A nanobody against an archaeal PIN domain protein

The starting design was a 119-residue nanobody (VHH) that sat across a mostly helical face of its target, a putative nucleic acid-binding protein from Archaea that contains a PIN domain. All structures here were predicted, and every outcome came from comparing computed interfaces rather than from measurement.

Target sequence: MIVIDASAIAKYVLKEEHWEQVRDYLTAEPRSLDLALAEVSNAIWKHQVIYRKISSSEAKVLFKVLQKLGADVLILESFVGYLSGATEIAVKLGLDVVFIE

Starting nanobody: EVQLQESGGGLVQAGGSLRLSCAASGRTDSIYSMGWFRQAPGKEREFVAEIMLEGGRTYYADSVKGRFTISRDNAKNTVYLQMNSLKPEDTAVYYCAAEIVDIPAYYYWGQGTQVTVSS

Backbone model:
């Protein structure tokens, strides 16, 4: 089981250093929190509006890519449910959890 | 579906140049990025270069920066890889790759074109 966080997802979406390694992990049915989509959305918005590194048309494409990642690639878990059940899930399933930061 | 056809591979002396081409067909209106990967015998396929079709931003592996240039013919759904200052370690099968917005992280692949750089 692979767990991937917002910073790693953003690395792929925004083509930051080592994004190709994250792309490899995306093919292995990674799990993340639904909150991560909001965090990556904010990163795209900052790159468009604050840093002005990408245009509005580029940002629209990246938001659509993120939407499809969330719908079809990532296995998303509820952030709120995760906080309430995180310890129980890890103990109950005996999971080997791989963090990618 | 997207189909990719590479061309332009061959044998070249170290220090020389080659230009690879990749023509896309099929669902080309859905492509958001195109790029190049390469695979030398006994090694894993590695990233070389990528271009984002919206905005034209380019990305390169460190090993090829300053020597290789990816570019695009907007009218023909074709990308090019201009390879200059070639080294024997650039010898590989070069694969064109494309991603569509609807299925991110999944690459469509060409059949590859051989590039051989002699000493």
């Amino acid at each position: 089981m692979i767990v991937i966080d917002a910073s790693a997802i953003a690395k792929y979406v925004l083509k930051e250093e080592h994004w190709e390694q994250v792309r490899d992990y995306l093919t292995a049915e990674p799990r993340s929190l639904d909150l991560a989509l909001a965090e990556v959305s904010n990163a795209i918005w900052k790159h468009q509006v604050i840093y002005r590194k990408i245009s509005s048309s580029e940002a629209k494409v990246l938001f659509k890519v993120l939407q499809k990642l969330g719908a079809d690639v990532l296995i998303l878990e509820s952030f709120v449910g995760y906080l309430s059940g995180a310890t129980e899930i890890a103990v109950k399933l005996g999971l080997d959890v791989v963090f990618i930061e | 579906e997207v189909q990719l056809q590479e061309s332009g591979g061959g044998l070249v002396q170290a220090g020389g140049s080659l230009r690879l081409s990749c023509a896309a067909s099929g669902r080309t209106d859905s492509i958001y990025s195109m790029g190049w990967f390469r695979q030398a015998p006994g090694k894993e396929r590695e990233f070389v270069a990528e271009i984002m079709l919206e905005g034209g931003r380019t990305y390169y592996a460190d090993s090829v920066k300053g020597r290789f240039t990816i570019s695009r013919d907007n009218a023909k759904n074709t990308v090019y890889l201009q390879m200059n200052s070639l080294k024997p370690e650039d010898t590989a099968v070069y694969y064109c790759a494309a991603e569509i917005v609807d299925i991110p992280a999944y690459y469509y692949w060409g059949q590859g074109t051989q590039v051989t750089v002699s000493s």

Numbering is sequential along each chain and follows no antibody scheme. In CDR1, Tyr32 hydrogen-bonded to target Tyr12 and lay against target Val61 and Val65. In CDR2, Glu50, Met52 and Tyr59 gathered around target Lys15, while Glu54 and Arg57 met the target between Lys53 and Val61. Framework Phe47 covered target Trp19 and Glu20. In CDR3, Glu99 made polar contacts with target Tyr12 and Lys15, Val101 and Pro104 followed the target helix from Lys64 to Leu69, and Ala105 and Tyr107 met target Arg23.

Trial 1 changed arginine 57 to tyrosine and valine 101 to tyrosine, and ranked far worse than the starting design, which remained the incumbent. Binder Arg57 had formed a salt bridge with target Glu58, hydrogen-bonded to the backbone of target Lys53 and rested on target Ile54. Binder Val101 had leaned on target Lys64. The model could not place the variant reliably, and the cost could not be assigned to either edit.

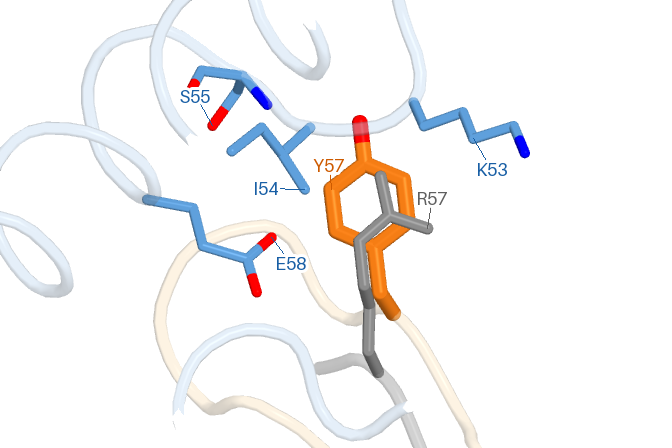
Arginine 57 to tyrosine, with the old side chain in gray, the new one in orange, and target residues including Lys53, Ile54 and Glu58 in blue. Only one of the repeated predictions is pictured each time, with dashes for its possible hydrogen bonds; a bond that most other predictions lack is treated as absent in the text.

Trial 2, glutamate 99 to isoleucine with aspartate 102 to glutamate, came out behind in the prediction. Binder Ile99 only grazed target Tyr12, where glutamate had hydrogen-bonded to it and paired with target Lys15. Binder position 102 stayed peripheral. Some new contacts formed, but binder Tyr32 and Ala105 lost their hydrogen bonds to the target. Disruption of the polar network around target Tyr12 was a plausible cause, though the edits were not separated.

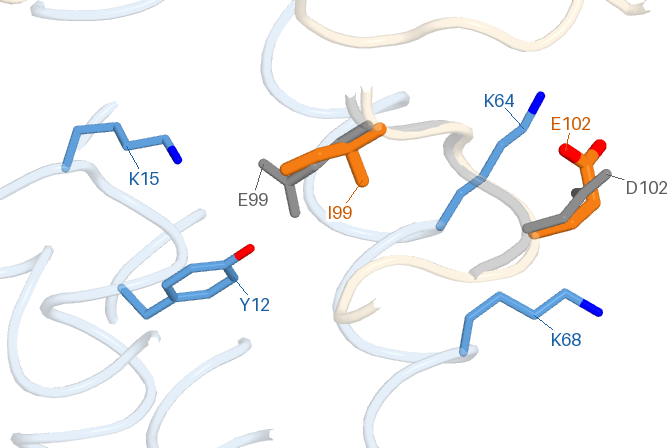
Glutamate 99 to isoleucine and aspartate 102 to glutamate, with target Tyr12, Lys15, Lys64 and Lys68.

In trial 3, glutamate 50 to arginine made the design more likely to bind, by the model, and gave a new incumbent. The arginine stayed on target Trp19 and lay along target Lys15 in place of the former salt bridge. Trading an ion pair for like charges would normally be costly, so the benefit may have been indirect. Binder Tyr32 gained a hydrogen bond to target Lys15 and contact with target Leu62, and binder Met52 reached target Glu58, although some other contacts lapsed.

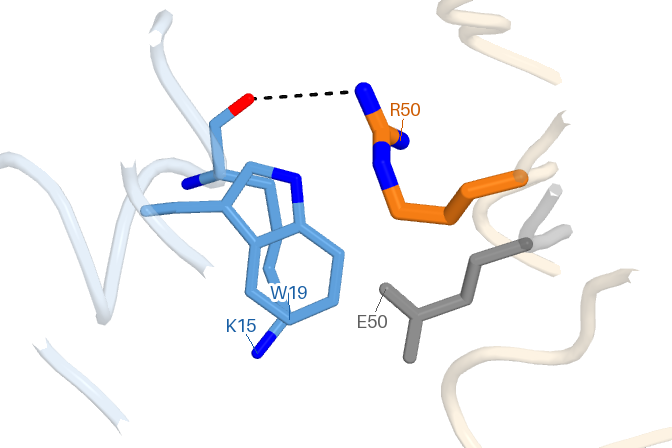
Glutamate 50 to arginine, beside target Lys15 and Trp19.

Trial 4 took methionine 52 to asparagine and fell far behind in the prediction. The methionine had spanned target Lys15 and Glu58, whereas the shorter, polar asparagine found no lasting partner. Binder Tyr32 lost its newly gained contacts, and the positive charge of binder Arg50 now sat close to that of target Lys15. A long nonpolar side chain probably helped organize this patch.

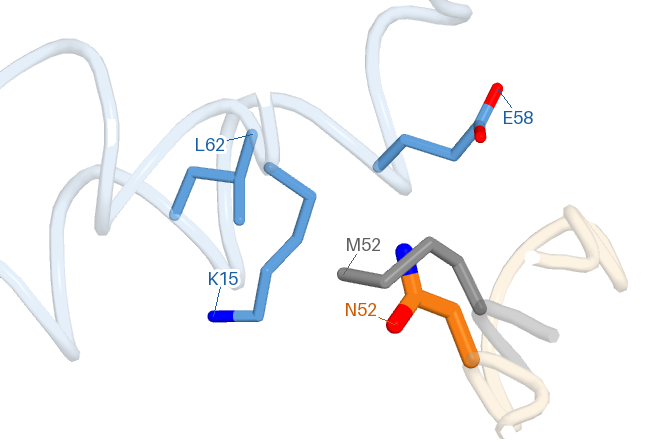
Methionine 52 to asparagine, with target Lys15, Glu58 and Leu62.

Trial 5 combined tyrosine 59 to valine with tyrosine 107 to phenylalanine and ranked better, so both edits were carried forward. Binder position 59 made only glancing contact before and after, and Phe107 lay against target Trp19 and Arg23 as the tyrosine had. Elsewhere, binder Asp62 approached the like-charged target Glu17, and binder Tyr32 left target Leu62. These contacts did not explain the gain.

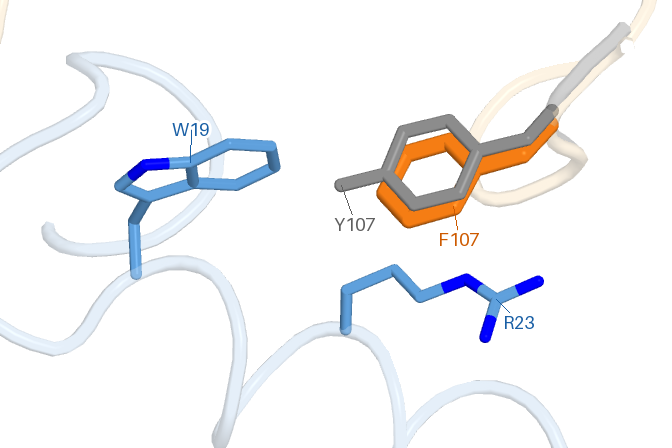
Tyrosine 107 to phenylalanine, beside target Trp19 and Arg23.

Trial 6, glutamate 54 to tyrosine, ranked about level with the incumbent and was not kept. The ring covered target Ser57, Glu58 and Val61 as the glutamate had, but without the hydrogen bond to Ser57. That bond appeared dispensable when the packing was preserved.

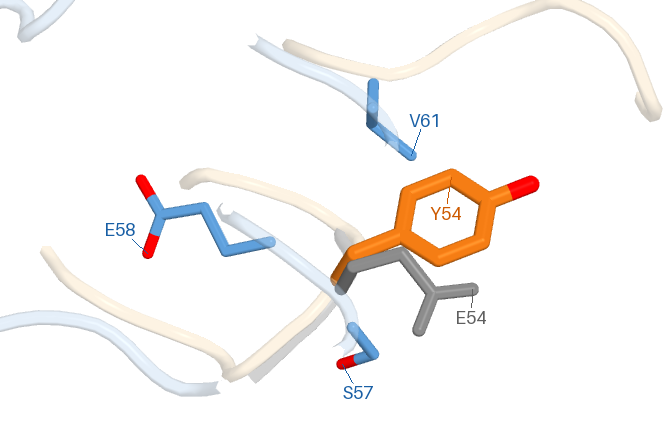
Glutamate 54 to tyrosine, with target Ser57, Glu58 and Val61.

With glutamate 54 to valine and proline 104 to tryptophan, the design in trial 7 was far less likely to bind, by the model. Binder Glu54 had met target Ser57, Glu58 and Val61, and binder Pro104 had fitted against target Lys68 and Leu69. No dependable binding arrangement emerged for the variant. Replacing a rigid proline with a bulky ring may have reshaped CDR3, but the short, branched valine could also have been responsible.

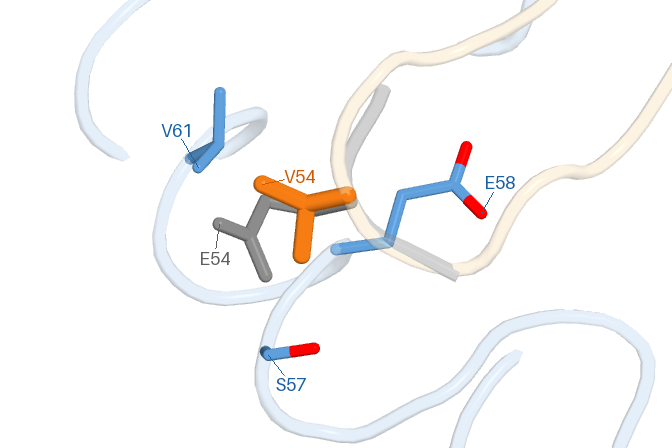
Glutamate 54 to valine, overlaid on the earlier design's pose, with target Ser57, Glu58 and Val61.

Trial 8 changed alanine 105 to tyrosine and ranked worse. The alanine had sat against target Leu26, with its backbone hydrogen-bonded to target Tyr12 and Arg23. The tyrosine reached further, to target Thr27 and Val73, but both its backbone and binder Tyr32 lost their hydrogen bonds to target Tyr12. The extra bulk probably displaced the loop.

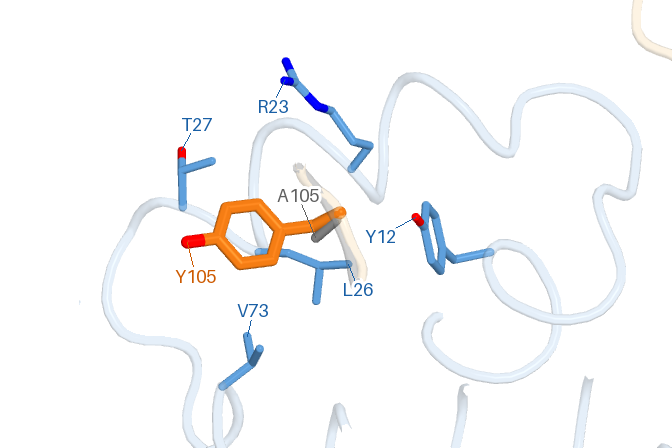
Alanine 105 to tyrosine, among target Tyr12, Arg23, Leu26, Thr27 and Val73.

In trial 9, arginine 57 to lysine came out behind in the prediction. Lysine preserved the hydrogen bond that the arginine by then made to the backbone of target Leu14, but lost the contact with target Ile54 and the salt bridge to target Glu58. Binder Met52 also parted from that glutamate. In this design, a positive charge alone apparently could not replace arginine's longer reach and broad tip.

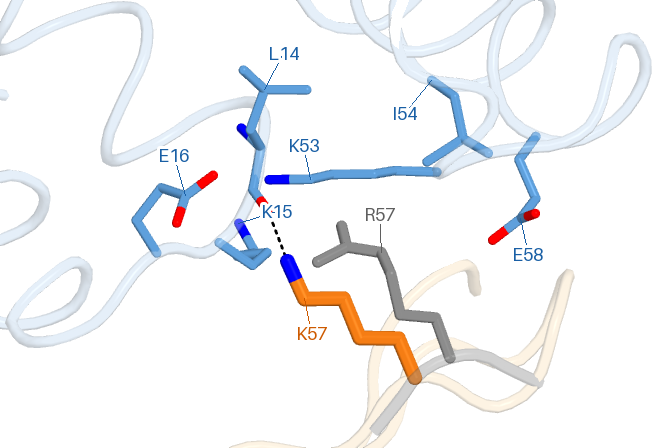
Arginine 57 to lysine, near target Leu14, Ile54 and Glu58.

Trial 10, tyrosine 32 to glutamate, ranked far worse. The tyrosine had hydrogen-bonded to target Tyr12 and Lys15 while covering target Val61 and Val65, and the variant's position on the target was left uncertain. Putting a charge in place of a ring likely suited those nonpolar valines poorly.

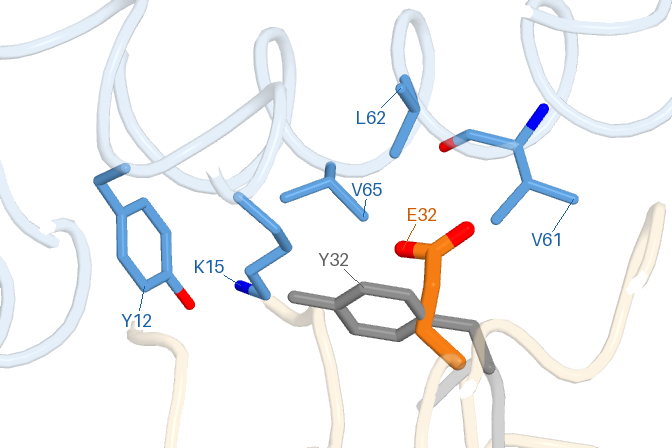
Tyrosine 32 to glutamate, overlaid on the earlier design's pose, with target Tyr12, Lys15, Val61 and Val65.

Alanine 105 to tryptophan, in trial 11, left the design far less likely to bind, by the model. The new residue kept its contacts with target Arg23 and Leu26 and added target Val73, but its backbone and binder Tyr32 both lost their hydrogen bonds to target Tyr12. As with tyrosine here, added surface did not seem to repay the disturbance.

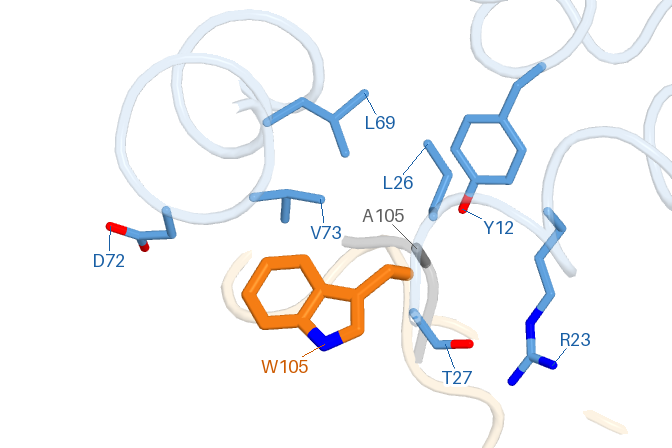
Alanine 105 to tryptophan, with target Tyr12, Arg23, Leu26 and Val73.

Trial 12 paired tyrosine 32 to tryptophan with arginine 50 to glutamate, came out ahead in the prediction and became the incumbent. Binder Trp32 gave up the tyrosine's hydrogen bonds but spread over target Tyr12, Lys15, Val61, Leu62 and Val65. The restored binder Glu50 rested on target Trp19 without regaining its original salt bridge. Broader aromatic coverage of a largely nonpolar patch was a reasonable explanation, although the trial isolated neither edit.

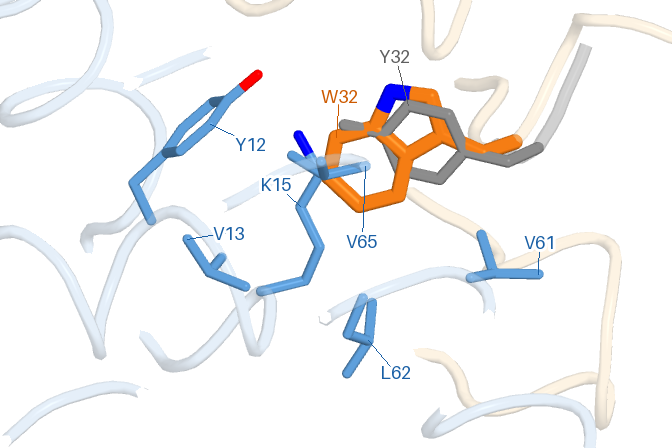
Tyrosine 32 to tryptophan, among target Tyr12, Lys15, Val61, Leu62 and Val65.

Trial 13 changed phenylalanine 107 to leucine and roughly tied with the incumbent, which stayed in place. Leucine remained against target Arg23 but no longer met target Trp19, suggesting that an aromatic ring was not essential here.

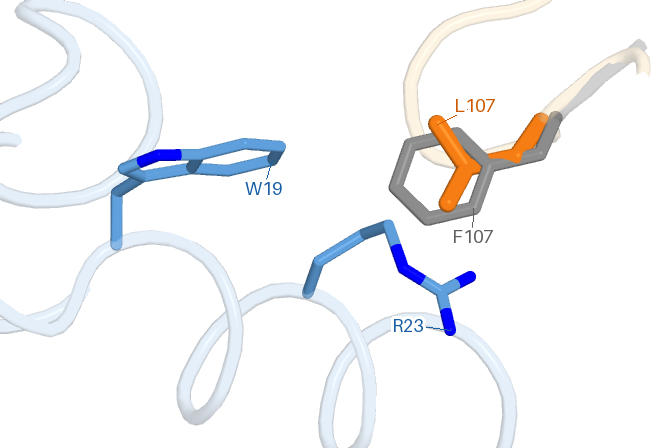
Phenylalanine 107 to leucine, beside target Trp19 and Arg23.

In trial 14, glutamate 50 to aspartate left the design about as likely to bind, by the model, and was not adopted. Aspartate stayed on target Trp19 and formed a salt bridge with target Lys15, which also gained a hydrogen bond from binder Ser33. Together with the arginine result, this suggested that an ion pair from binder position 50 was worth little, perhaps because forming it costs both charges some of their surrounding water.

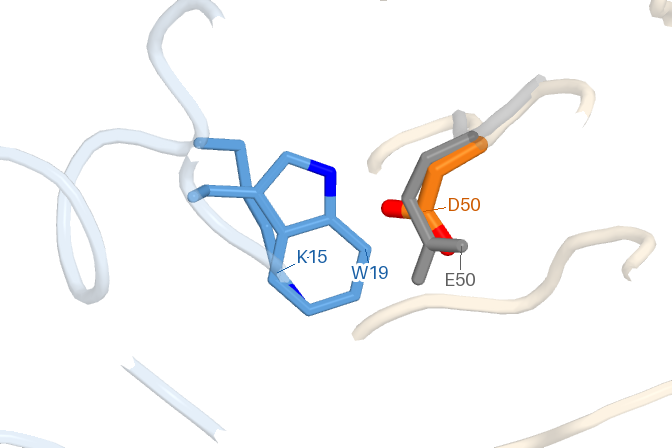
Glutamate 50 to aspartate, with target Lys15 and Trp19.

Trial 15 applied alanine 105 to tryptophan to the incumbent carrying Trp32, and it ranked worse. The large ring reached target Thr27 and Val73, but the residue's backbone hydrogen bond to target Tyr12 was lost again. The backbone of binder Pro104 bonded to that tyrosine instead, and binder Trp32 slipped off target Val61. The penalty was smaller than in trial 11, but it still pointed to crowding.

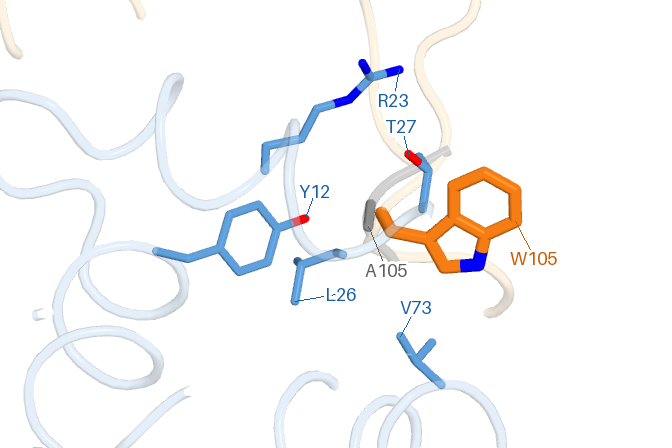
Alanine 105 to tryptophan, near target Tyr12, Arg23, Leu26, Thr27 and Val73.

Trial 16 made the edit arginine 57 to lysine on the same incumbent, came out about even in the prediction and was not kept. As in trial 9, lysine held the backbone of target Leu14 while losing target Ile54 and Glu58. Since those same losses now carried no clear penalty, the arginine's value seemed to depend on the rest of the binder.

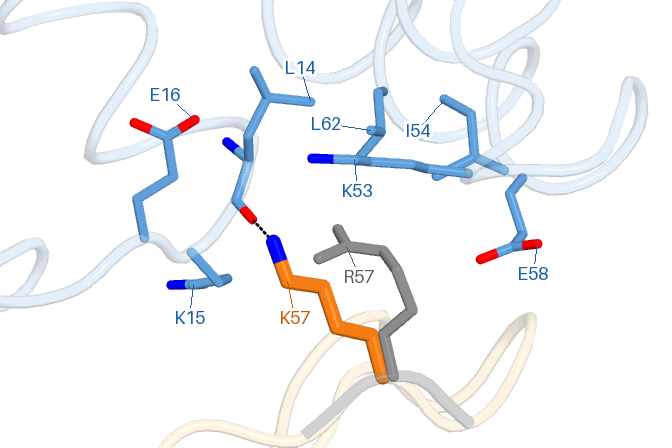
Arginine 57 to lysine, with target Leu14, Ile54, Glu58 and Leu62.

Trial 17, tryptophan 32 to tyrosine with phenylalanine 107 to tyrosine, gave a design less likely to bind, by the model. Binder Tyr32 recovered its hydrogen bond to target Tyr12, but its packing shrank to target Val61 and Val65. Binder position 107 kept the same partners, and binder Glu50 regained its salt bridge to target Lys15. The contacts pointed toward the smaller ring at position 32, though the other edit could have contributed.

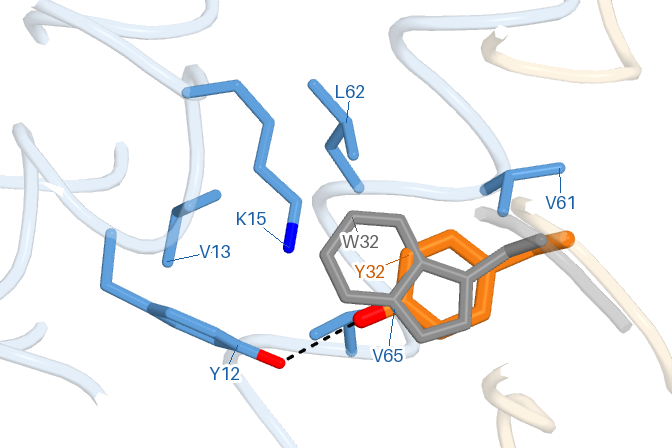
Tryptophan 32 to tyrosine, with target Tyr12, Lys15, Val61, Leu62 and Val65.

Trial 18 changed tryptophan 32 to isoleucine and alanine 105 to serine, and ranked worse. Of the patch that the tryptophan had covered, binder Ile32 reached only target Val61, whereas binder Ser105 preserved the alanine's contacts. Lost coverage at position 32 was the likelier cause, but neither edit was tried alone.

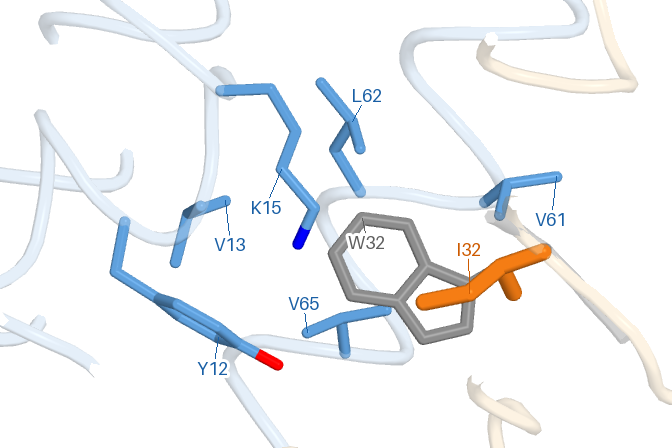
Tryptophan 32 to isoleucine, among target Tyr12, Lys15, Val61, Leu62 and Val65.

The best design overall was the one from trial 12, which ranked far better than the start and had a confidently predicted interface. Its net edits were tyrosine 32 to tryptophan, tyrosine 59 to valine and tyrosine 107 to phenylalanine, with position 50 having returned to glutamate.

Final nanobody: EVQLQESGGGLVQAGGSLRLSCAASGRTDSIWSMGWFRQAPGKEREFVAEIMLEGGRTVYADSVKGRFTISRDNAKNTVYLQMNSLKPEDTAVYYCAAEIVDIPAYFYWGQGTQVTVSS

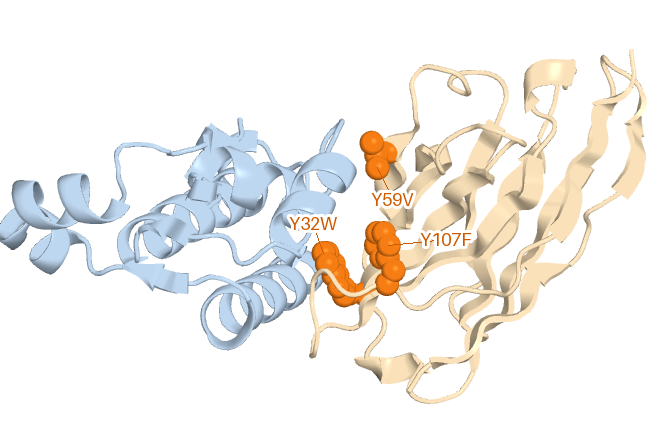
The whole final complex, with the target in pale blue, the binder in pale orange and the side chains that differ from the start as orange spheres.

Against this target, the predictions favored a binder with a large aromatic side chain at position 32, covering the patch formed by target Tyr12, Lys15, Val61, Leu62 and Val65. They favored a long nonpolar methionine at 52 against target Lys15, and a small residue at 105 whose backbone could hydrogen-bond to target Tyr12 and Arg23. Arginine was the safer choice at 57, opposite target Glu58, although lysine matched it in one setting. Binder Glu99, Val101 and Pro104 also carried the interface and looked worth keeping, with the caveat that each was changed only alongside another edit.

The predictions left more freedom at binder position 50, which accepted either charge, at 54, which accepted glutamate or tyrosine, and at 107, where phenylalanine or leucine served. Valine was sufficient at 59. They disfavored a bulky ring at 105, a short polar residue at 52, and a negative charge or, less certainly, a smaller aliphatic residue at 32. Added contacts were not in themselves a sign of better predicted binding, least of all when the backbone at binder position 105 lost its hold on target Tyr12.